Mutating a minibinder against UPF0102 protein DIU82_02560

The target is UPF0102 protein DIU82_02560, from unclassified Bacillota.

Target sequence: MTARARAASGRLAEAAAAQTLTALGYQILTRNYRCRRGEIDLIARHGSFIVFVEVKARRRGIPDSLEAVDARKRRRMVRAAMEYLAERRLLGAPVRFDVAAVLLDDLGRPMDVHVVQDAFWAGE

Starting binder sequence: MSEDADEMIDAFLSGKKDLKDLNSAERFIYYALMLSVEDDLEEVRDYLRDNGDDPDPDELARLVADAEKDIDAFEKVDPKEARKFRRKMRRLVR

Predicted complex (target, then binder):
Amino acid sequence: MTARARAASGRLAEAAAAQTLTALGYQILTRNYRCRRGEIDLIARHGSFIVFVEVKARRRGIPDSLEAVDARKRRRMVRAAMEYLAERRLLGAPVRFDVAAVLLDDLGRPMDVHVVQDAFWAGE
Amino acid sequence: MSEDADEMIDAFLSGKKDLKDLNSAERFIYYALMLSVEDDLEEVRDYLRDNGDDPDPDELARLVADAEKDIDAFEKVDPKEARKFRRKMRRLVR
Repeated sequence: MTARARAASGRLAEAAAAQTLTALGYQILTRNYRCRRGEIDLIARHGSFIVFVEVKARRRGIPDSLEAVDARKRRRMVRAAMEYLAERRLLGAPVRFDVAAVLLDDLGRPMDVHVVQDAFWAGE
Repeated sequence: MSEDADEMIDAFLSGKKDLKDLNSAERFIYYALMLSVEDDLEEVRDYLRDNGDDPDPDELARLVADAEKDIDAFEKVDPKEARKFRRKMRRLVR
């Protein structure tokens, strides 16, 4: 798979995640939030929570070194979340971090989306 | 958000609340401040690793100043851990 095909698969995975979240009652607030300190794939409201969502795309047969990459990714995501909340004067709101796990077929197309609510916490 | 939430955050950021009594919003802020320091120290370490033979003193000073600013903010909520971060930074730039 080329770099261009991987980028297209990432965009498809994110769109599928957003569609699934909306169907589950989330209200998407921001996509691809970026700041100097990090980035967040999707930001949503769900109930009383401001929810920061990591989209994880998986293909069959590709190894996943989640814990090493996840730790650095978690730090950057938490820093970006704090900046987002400060910018919108939402410090103090209940926050949650969710994972949208997207299974891709051999052509990089989304087959399924599984949402794990409260998948991790900043201090864990 | 609410005035009560803002007051609790202000008390925490002023060091007037015990760490064990943090609510979820305060705990989030604590860890966000701590992780910001860790990332700054990693950036200093990475810069020195990549430029160890000839670091630009102005760029290094900027990275250190960014780290010191975040350590100062974190010190307000955990002075003991902030001192550990300061020692770690001094060791990195020696």

Every structure here is predicted, and each effect comes from comparing modelled interfaces rather than from measurement.

1. p.Ser36Gln + p.Asp39Ala + p.Asp70Gln may render the binder less potent than the incumbent, the best design so far and here the starting sequence. Asp39 and Asp70 form salt bridges with target Arg79 and Arg37, respectively, while Ser36 only grazes those arginines. The mutant cannot be placed reliably, plausibly because both charge pairs go at once.

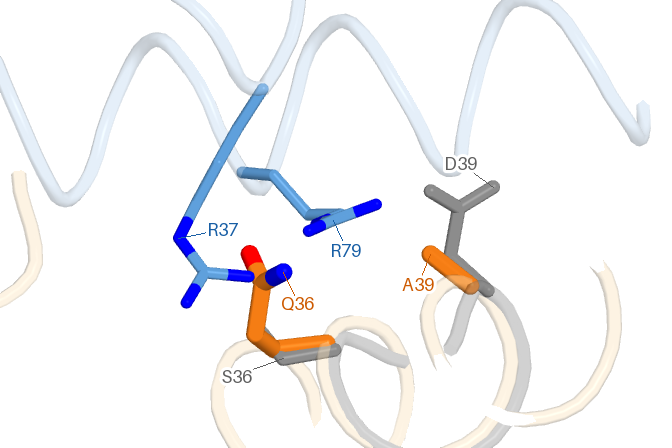
Close-up of p.Asp39Ala and p.Ser36Gln, overlaid on the earlier pose near Arg37 and Arg79, with old side chains gray, new ones orange and target residues blue. Dashes in these pictures mark polar contacts in a single prediction; the text follows the consensus of the predictions, so the two can differ.

2. Against the incumbent, the p.Ala32Asn + p.Leu35Asn mutant loses on predicted affinity. In the binder's second helix, Ala32 rests on target Met82, and Leu35 on target Arg75 and Val78. No dependable pose emerges. Polar amides are costly to bury without hydrogen-bond partners, which may be the trouble on this greasy patch.

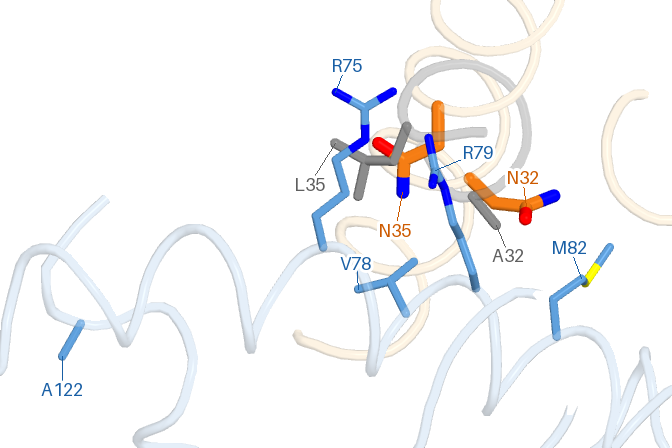
p.Leu35Asn and p.Ala32Asn beside target Arg75, Val78 and Met82.

3. p.Phe28Leu + p.Asp39Phe is a predicted loss for binding. Phe28 nestles among target Val78, Ala81, Met82, Leu85, Val95, Phe97 and Trp121, a hydrophobic pocket. One mutation shrinks this anchor, and the other replaces the acid facing target Arg79 with a bulky ring. The mutant's placement is uncertain, and either could be responsible.

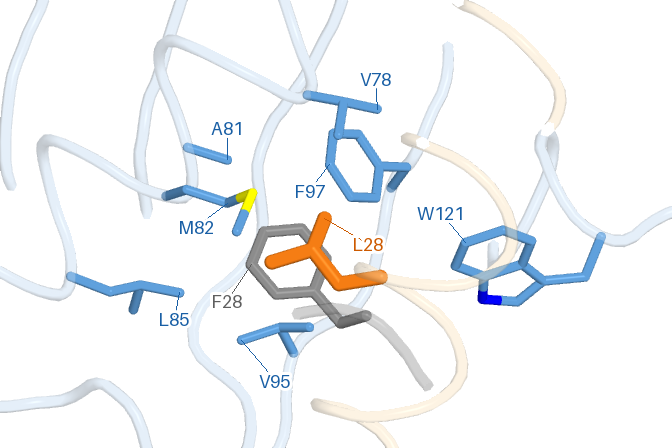
p.Phe28Leu amid target Val78, Met82, Leu85, Phe97 and Trp121.

4. p.Leu35Tyr + p.Ser36Gly in the binder is expected to raise affinity for the target. Tyr35 keeps leucine's contacts with target Arg75 and Val78, reaches Arg79 and hydrogen-bonds to the backbone of Ala122. Gly36, like the serine, hardly meets the target, and Phe28 loses touch with target Trp121. Tyrosine's combination of a packing ring and a polar tip is the likelier benefit, though it is not tested alone. Both mutations are kept.

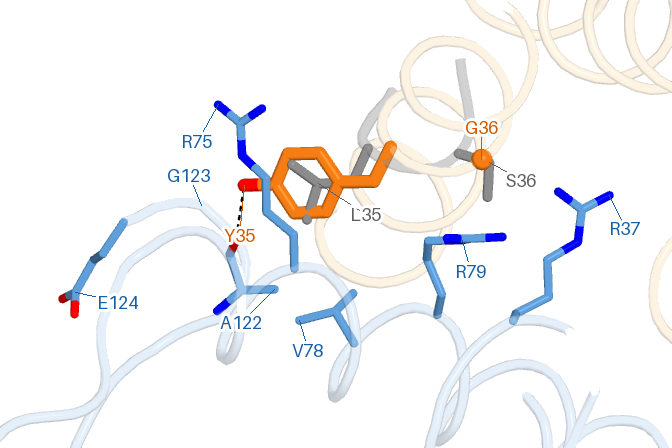
p.Leu35Tyr and p.Ser36Gly near target Arg75, Val78, Arg79 and Ala122.

5. Carrying p.Phe28Leu + p.Glu38Gln + p.Glu42Asp, the binder is predicted to bind better than the incumbent. Leu28 retains the pocket contacts except target Met82, while positions 38 and 42 make little or no contact before or after. Nearby, binder Ser24 and Arg27 gain hydrogen bonds to the backbones of target Val95 and Ala122, respectively, although salt bridges to target Arg37 lapse. Perhaps the smaller anchor lets the helix settle differently. All three are kept, casting suspicion on Phe39 in mutant 3.

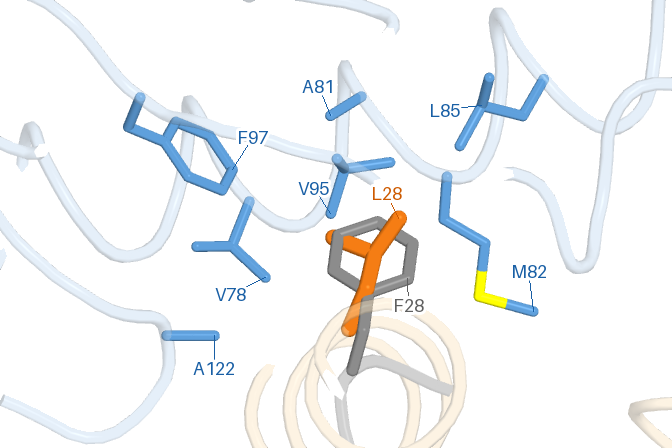
p.Phe28Leu among target Val78, Ala81, Leu85, Val95 and Phe97.

6. p.Ser24Thr + p.Tyr31Val + p.Gln38Ile may render the binder far less potent than the incumbent. Ser24 hydrogen-bonds to target Val95, Tyr31 lies against target Ala122 and Gly123, and Gln38 brushes target Arg75. The model finds no convincing arrangement. All three replacements are beta-branched, which tends to disfavor a helix, and valine cannot offer tyrosine's broad face.

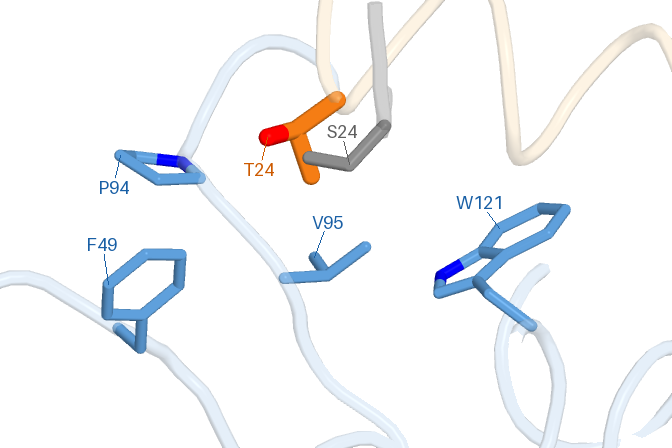
p.Ser24Thr beside target Pro94, Val95 and Trp121.

7. Against the incumbent, the p.Leu28Ile + p.Ala32Glu + p.Tyr35Arg mutant loses heavily on predicted affinity. The pocket anchor changes shape, an acid replaces the methyl touching target Val78 and Met82, and a positive charge faces target Arg75 and Arg79. Tyr35's hydrogen bond, now to the backbone of target Gly123, is also forfeited. Without a trustworthy pose, poor fit, charge burial and repulsion all remain possible causes.

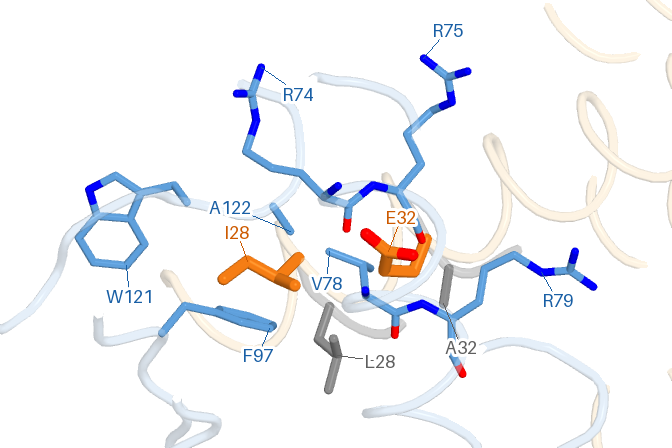
p.Leu28Ile and p.Ala32Glu, overlaid on the earlier pose near target Val78, Arg79 and Phe97.

8. p.Tyr31Arg + p.Tyr35Leu is a large predicted loss for binding, and the mutant has no well-defined pose. Both rings that engage the target's Ala122–Gly123 loop disappear. Leucine cannot supply Tyr35's hydrogen bond, and the new arginine brings positive charge toward an arginine-rich surface. The pair of aromatics probably matters, but their shares cannot be separated.

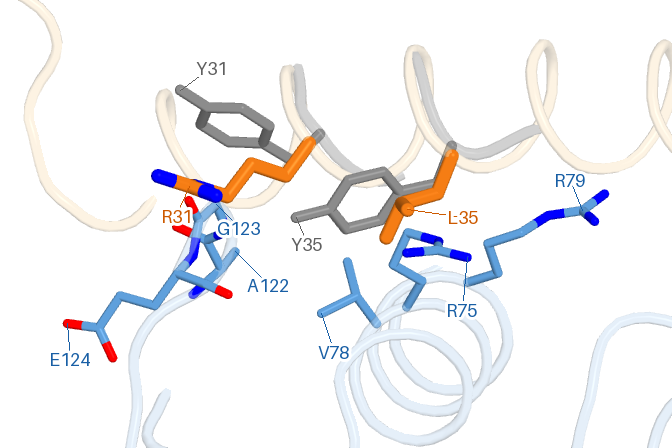
p.Tyr35Leu and p.Tyr31Arg, overlaid on the earlier pose near target Arg75, Ala122 and Gly123.

9. p.Arg27Met + p.Leu28Met in the binder is expected to lower affinity sharply. Met27 touches target Trp121 but lacks arginine's hydrogen bond to Ala122. Met28 retains target Ala81, Val95 and Phe97 while losing Val78 and Leu85, and Ser24 lets go of target Val95. Even a hydrophobic replacement seems to need the right shape, although the change at 27 may contribute.

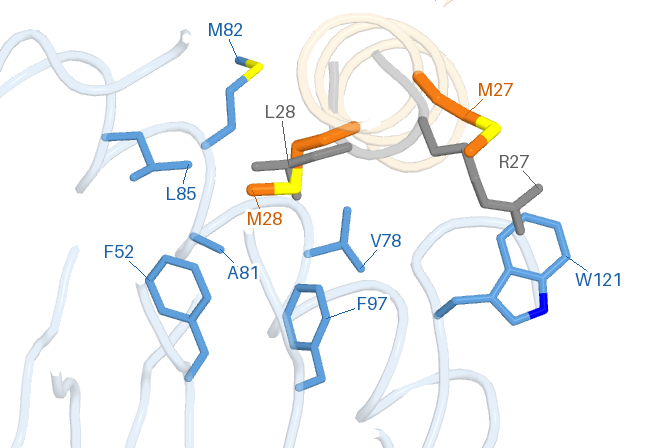
p.Leu28Met and p.Arg27Met near target Ala81, Phe97 and Trp121.

10. Carrying p.Ser2Arg + p.Asp4Gln, the binder is predicted to bind much like the incumbent. Ser2's faint contact with target Leu91 disappears, while Gln4 reaches that leucine where aspartate had no stable partner. This exchange at the binder's N-terminus appears peripheral, and neither mutation is kept.

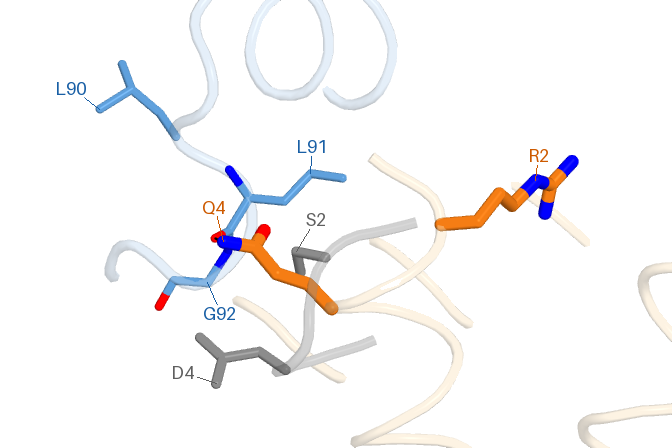
p.Asp4Gln and p.Ser2Arg near target Leu91, with the old binder overlaid on the new pose.

11. p.Ser24Ala + p.Ala32Trp may render the binder much less potent than the incumbent. Alanine removes the hydroxyl from the position bonded to target Val95, and tryptophan puts a double ring where a methyl meets target Val78 and Met82. No credible pose results. Crowding at 32 is a reasonable inference, though the missing hydroxyl could also count.

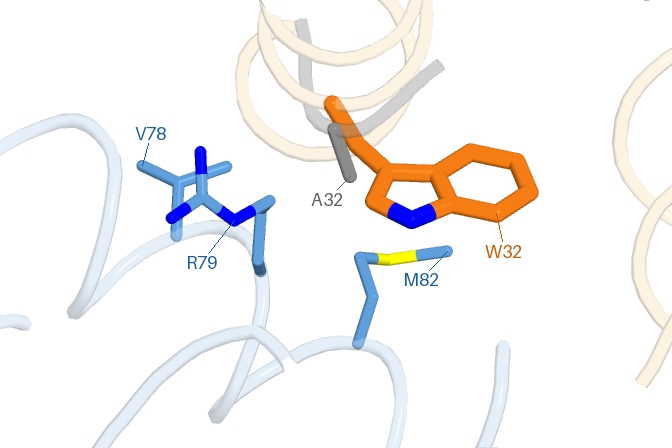
p.Ala32Trp beside target Val78, Arg79 and Met82.

12. Against the incumbent, the p.Ser2Tyr + p.Tyr31Phe mutant roughly ties on predicted affinity and is set aside. Phe31 covers target Ala122 and Gly123 just as tyrosine does, suggesting that the ring matters here more than the hydroxyl. Position 2 moves from grazing target Leu91 to touching Met82, without evident benefit.

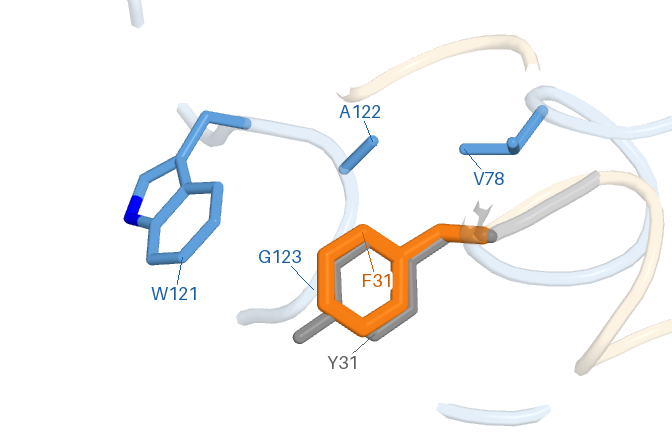
p.Tyr31Phe next to target Trp121, Ala122 and Gly123.

13. p.Ser2Tyr + p.Ser24Val is a large predicted loss for binding. Val24 gives up the hydrogen bond to target Val95 and leans on Trp121, while Leu28 loses target Leu85 and Val95. Tyr2 gains a backbone-to-backbone hydrogen bond with target Leu91. Since Tyr2 was tolerated in mutant 12, valine is the likely culprit, perhaps by unseating the neighboring anchor.

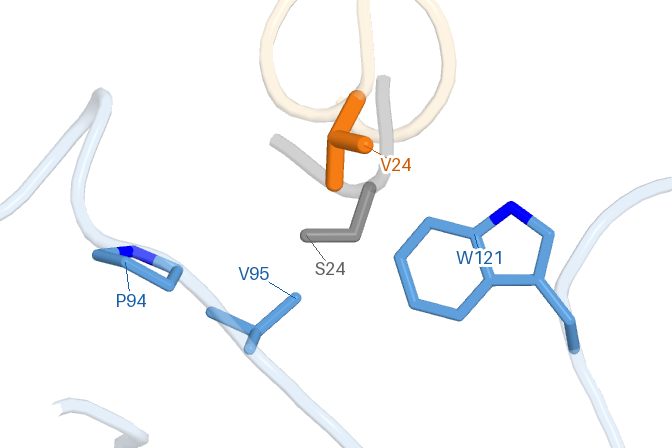
p.Ser24Val near target Pro94, Val95 and Trp121.

14. p.Asp39Ile + p.Asp66Ser in the binder is expected to raise affinity. Ile39 abandons the salt bridge with target Arg79 and lies against both Arg76 and Arg79, whose long stems can accommodate a hydrocarbon partner. In the third helix, Ser66 skims target Arg36 and Arg37 where aspartate made no lasting contact. Binder Asp40 and Asp70 regain salt bridges to target Arg37, which may help offset small packing losses at Leu28 and Tyr35. Both mutations are kept.

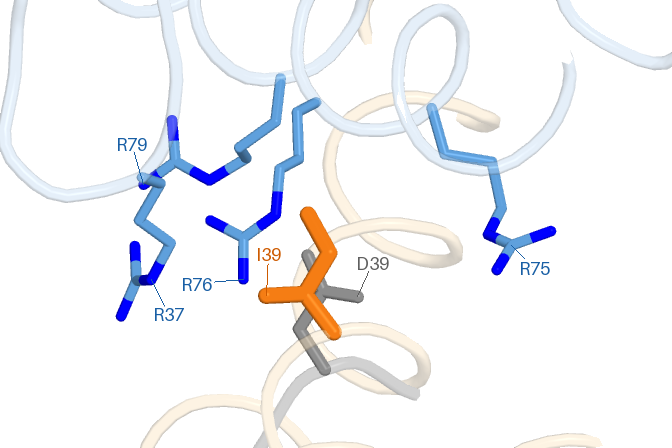
p.Asp39Ile among target Arg37, Arg75, Arg76 and Arg79.

15. Carrying p.Ala5Leu + p.Ala32Gly, the binder is predicted to bind better than the incumbent. Leu5 loses alanine's contact with target Leu91. Gly32 exchanges contact with target Val78 and Met82 for a hydrogen bond between its own backbone and target Arg79. Leu28 picks up target Ala81 and Met82, and Asp70 adds a salt bridge to target Arg79. Removing the methyl may allow a closer approach, consistent with the losses whenever position 32 grew, though glycine is not tested alone. Both mutations are kept.

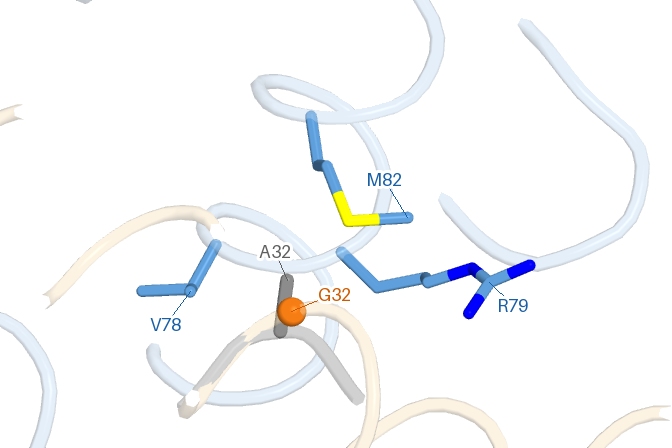
p.Ala32Gly facing target Val78, Arg79 and Met82.

16. p.Met8Phe + p.Ser24Lys + p.Ala25Pro may leave the binder about as potent as the incumbent. Position 8 stays clear of the target, and Pro25 keeps alanine's contact with target Gly92. Lys24 trades the hydrogen bond to target Val95 for contact with Trp121, and Leu28 loses target Ala81 and Leu85. Serine's bond is therefore not always essential, and the contacts do not explain why this mutant escapes the penalty seen with valine. The incumbent stays.

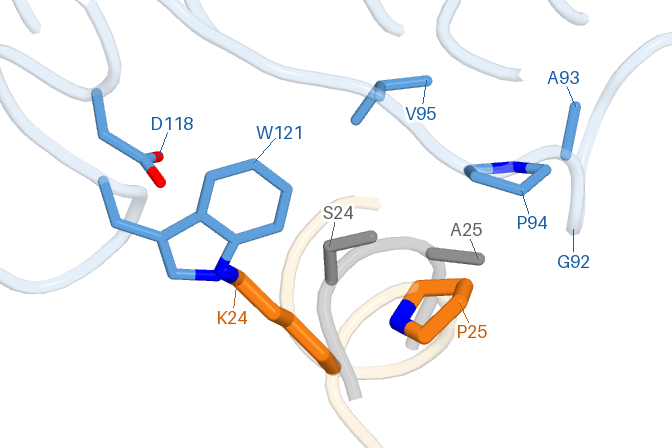
p.Ser24Lys and p.Ala25Pro near target Gly92, Val95 and Trp121.

17. Against the incumbent, the p.Ile39Ala + p.Glu43Ser + p.Ser66Lys mutant loses badly on predicted affinity. Ile39's contacts with target Arg37, Arg76 and Arg79 vanish, as do Glu43's salt bridge and Ser66's hydrogen bond to target Arg36. The binder shifts: Ala39 meets target Ala71 and Arg72, Ser43 hydrogen-bonds to that arginine, Lys66 finds no steady partner and Leu28 loses part of its pocket. The old contacts probably hold the binder in register together.

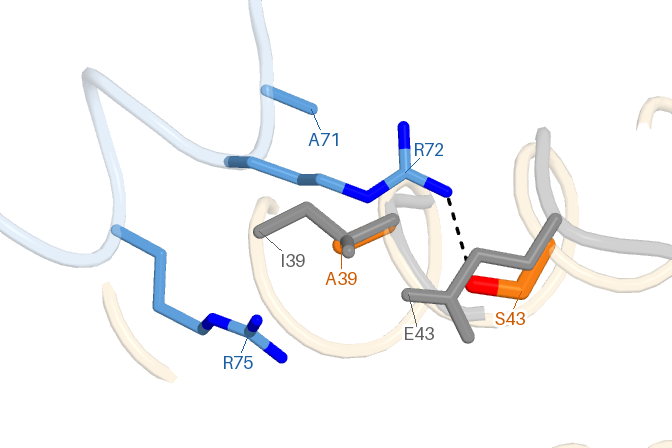
p.Ile39Ala and p.Glu43Ser near target Ala71, Arg72 and Arg75, with the old binder overlaid on the new pose.

18. p.Asp4Ala + p.Met8Phe is predicted to be about binding-neutral. Ala4 gains a contact with target Leu91, and position 8 again makes none. Binder Met1 reaches target Ala86 and Asp42 pairs with target Arg72, but these additions bring no clear advantage, so neither mutation is kept.

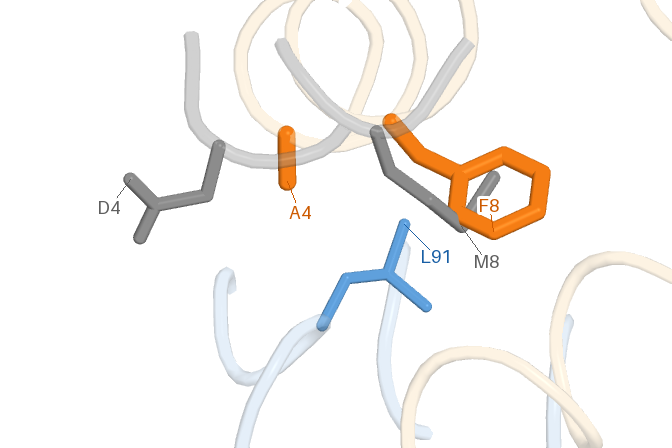
p.Asp4Ala and p.Met8Phe with target Leu91, the old binder overlaid on the new pose.

The best design overall is mutant 15, which has a confidently modelled interface and is predicted to bind far better than the start. It carries p.Ala5Leu + p.Phe28Leu + p.Ala32Gly + p.Leu35Tyr + p.Ser36Gly + p.Glu38Gln + p.Asp39Ile + p.Glu42Asp + p.Asp66Ser.

Final binder sequence: MSEDLDEMIDAFLSGKKDLKDLNSAERLIYYGLMYGVQIDLDEVRDYLRDNGDDPDPDELARLVASAEKDIDAFEKVDPKEARKFRRKMRRLVR

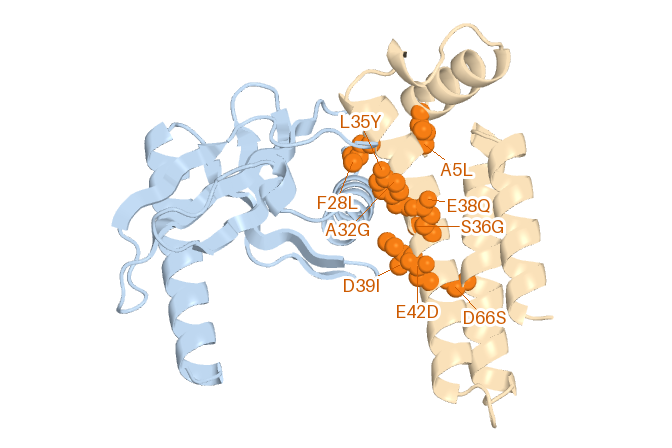
The final complex, with the target pale blue, the binder pale orange and side chains that differ from the start as orange spheres.

The predictions favor a binder whose second helix seats Leu28 in the target's hydrophobic pocket, with glycine at 32 and Leu33 against target Met82. They favor an aromatic ring at 31 and tyrosine at 35 along the target's Ala122–Gly123 loop, supported by binder Arg27, and serine at 24 beside target Val95. Against the target's arginines they favor mixed chemistry: Ile39 for packing, Asp40, Glu43 and Asp70 for salt bridges, and Ser66 for a hydrogen bond.

Because mutations come in groups, the warnings are inferences. The predictions disfavor anything larger than alanine at 32, isoleucine or methionine at 28, beta-branching at 24, losing the rings at 31 and 35, and stripping away partners of target Arg36, Arg37 and Arg79 without replacement. Extra contacts near the binder's N-terminus offer little predicted return.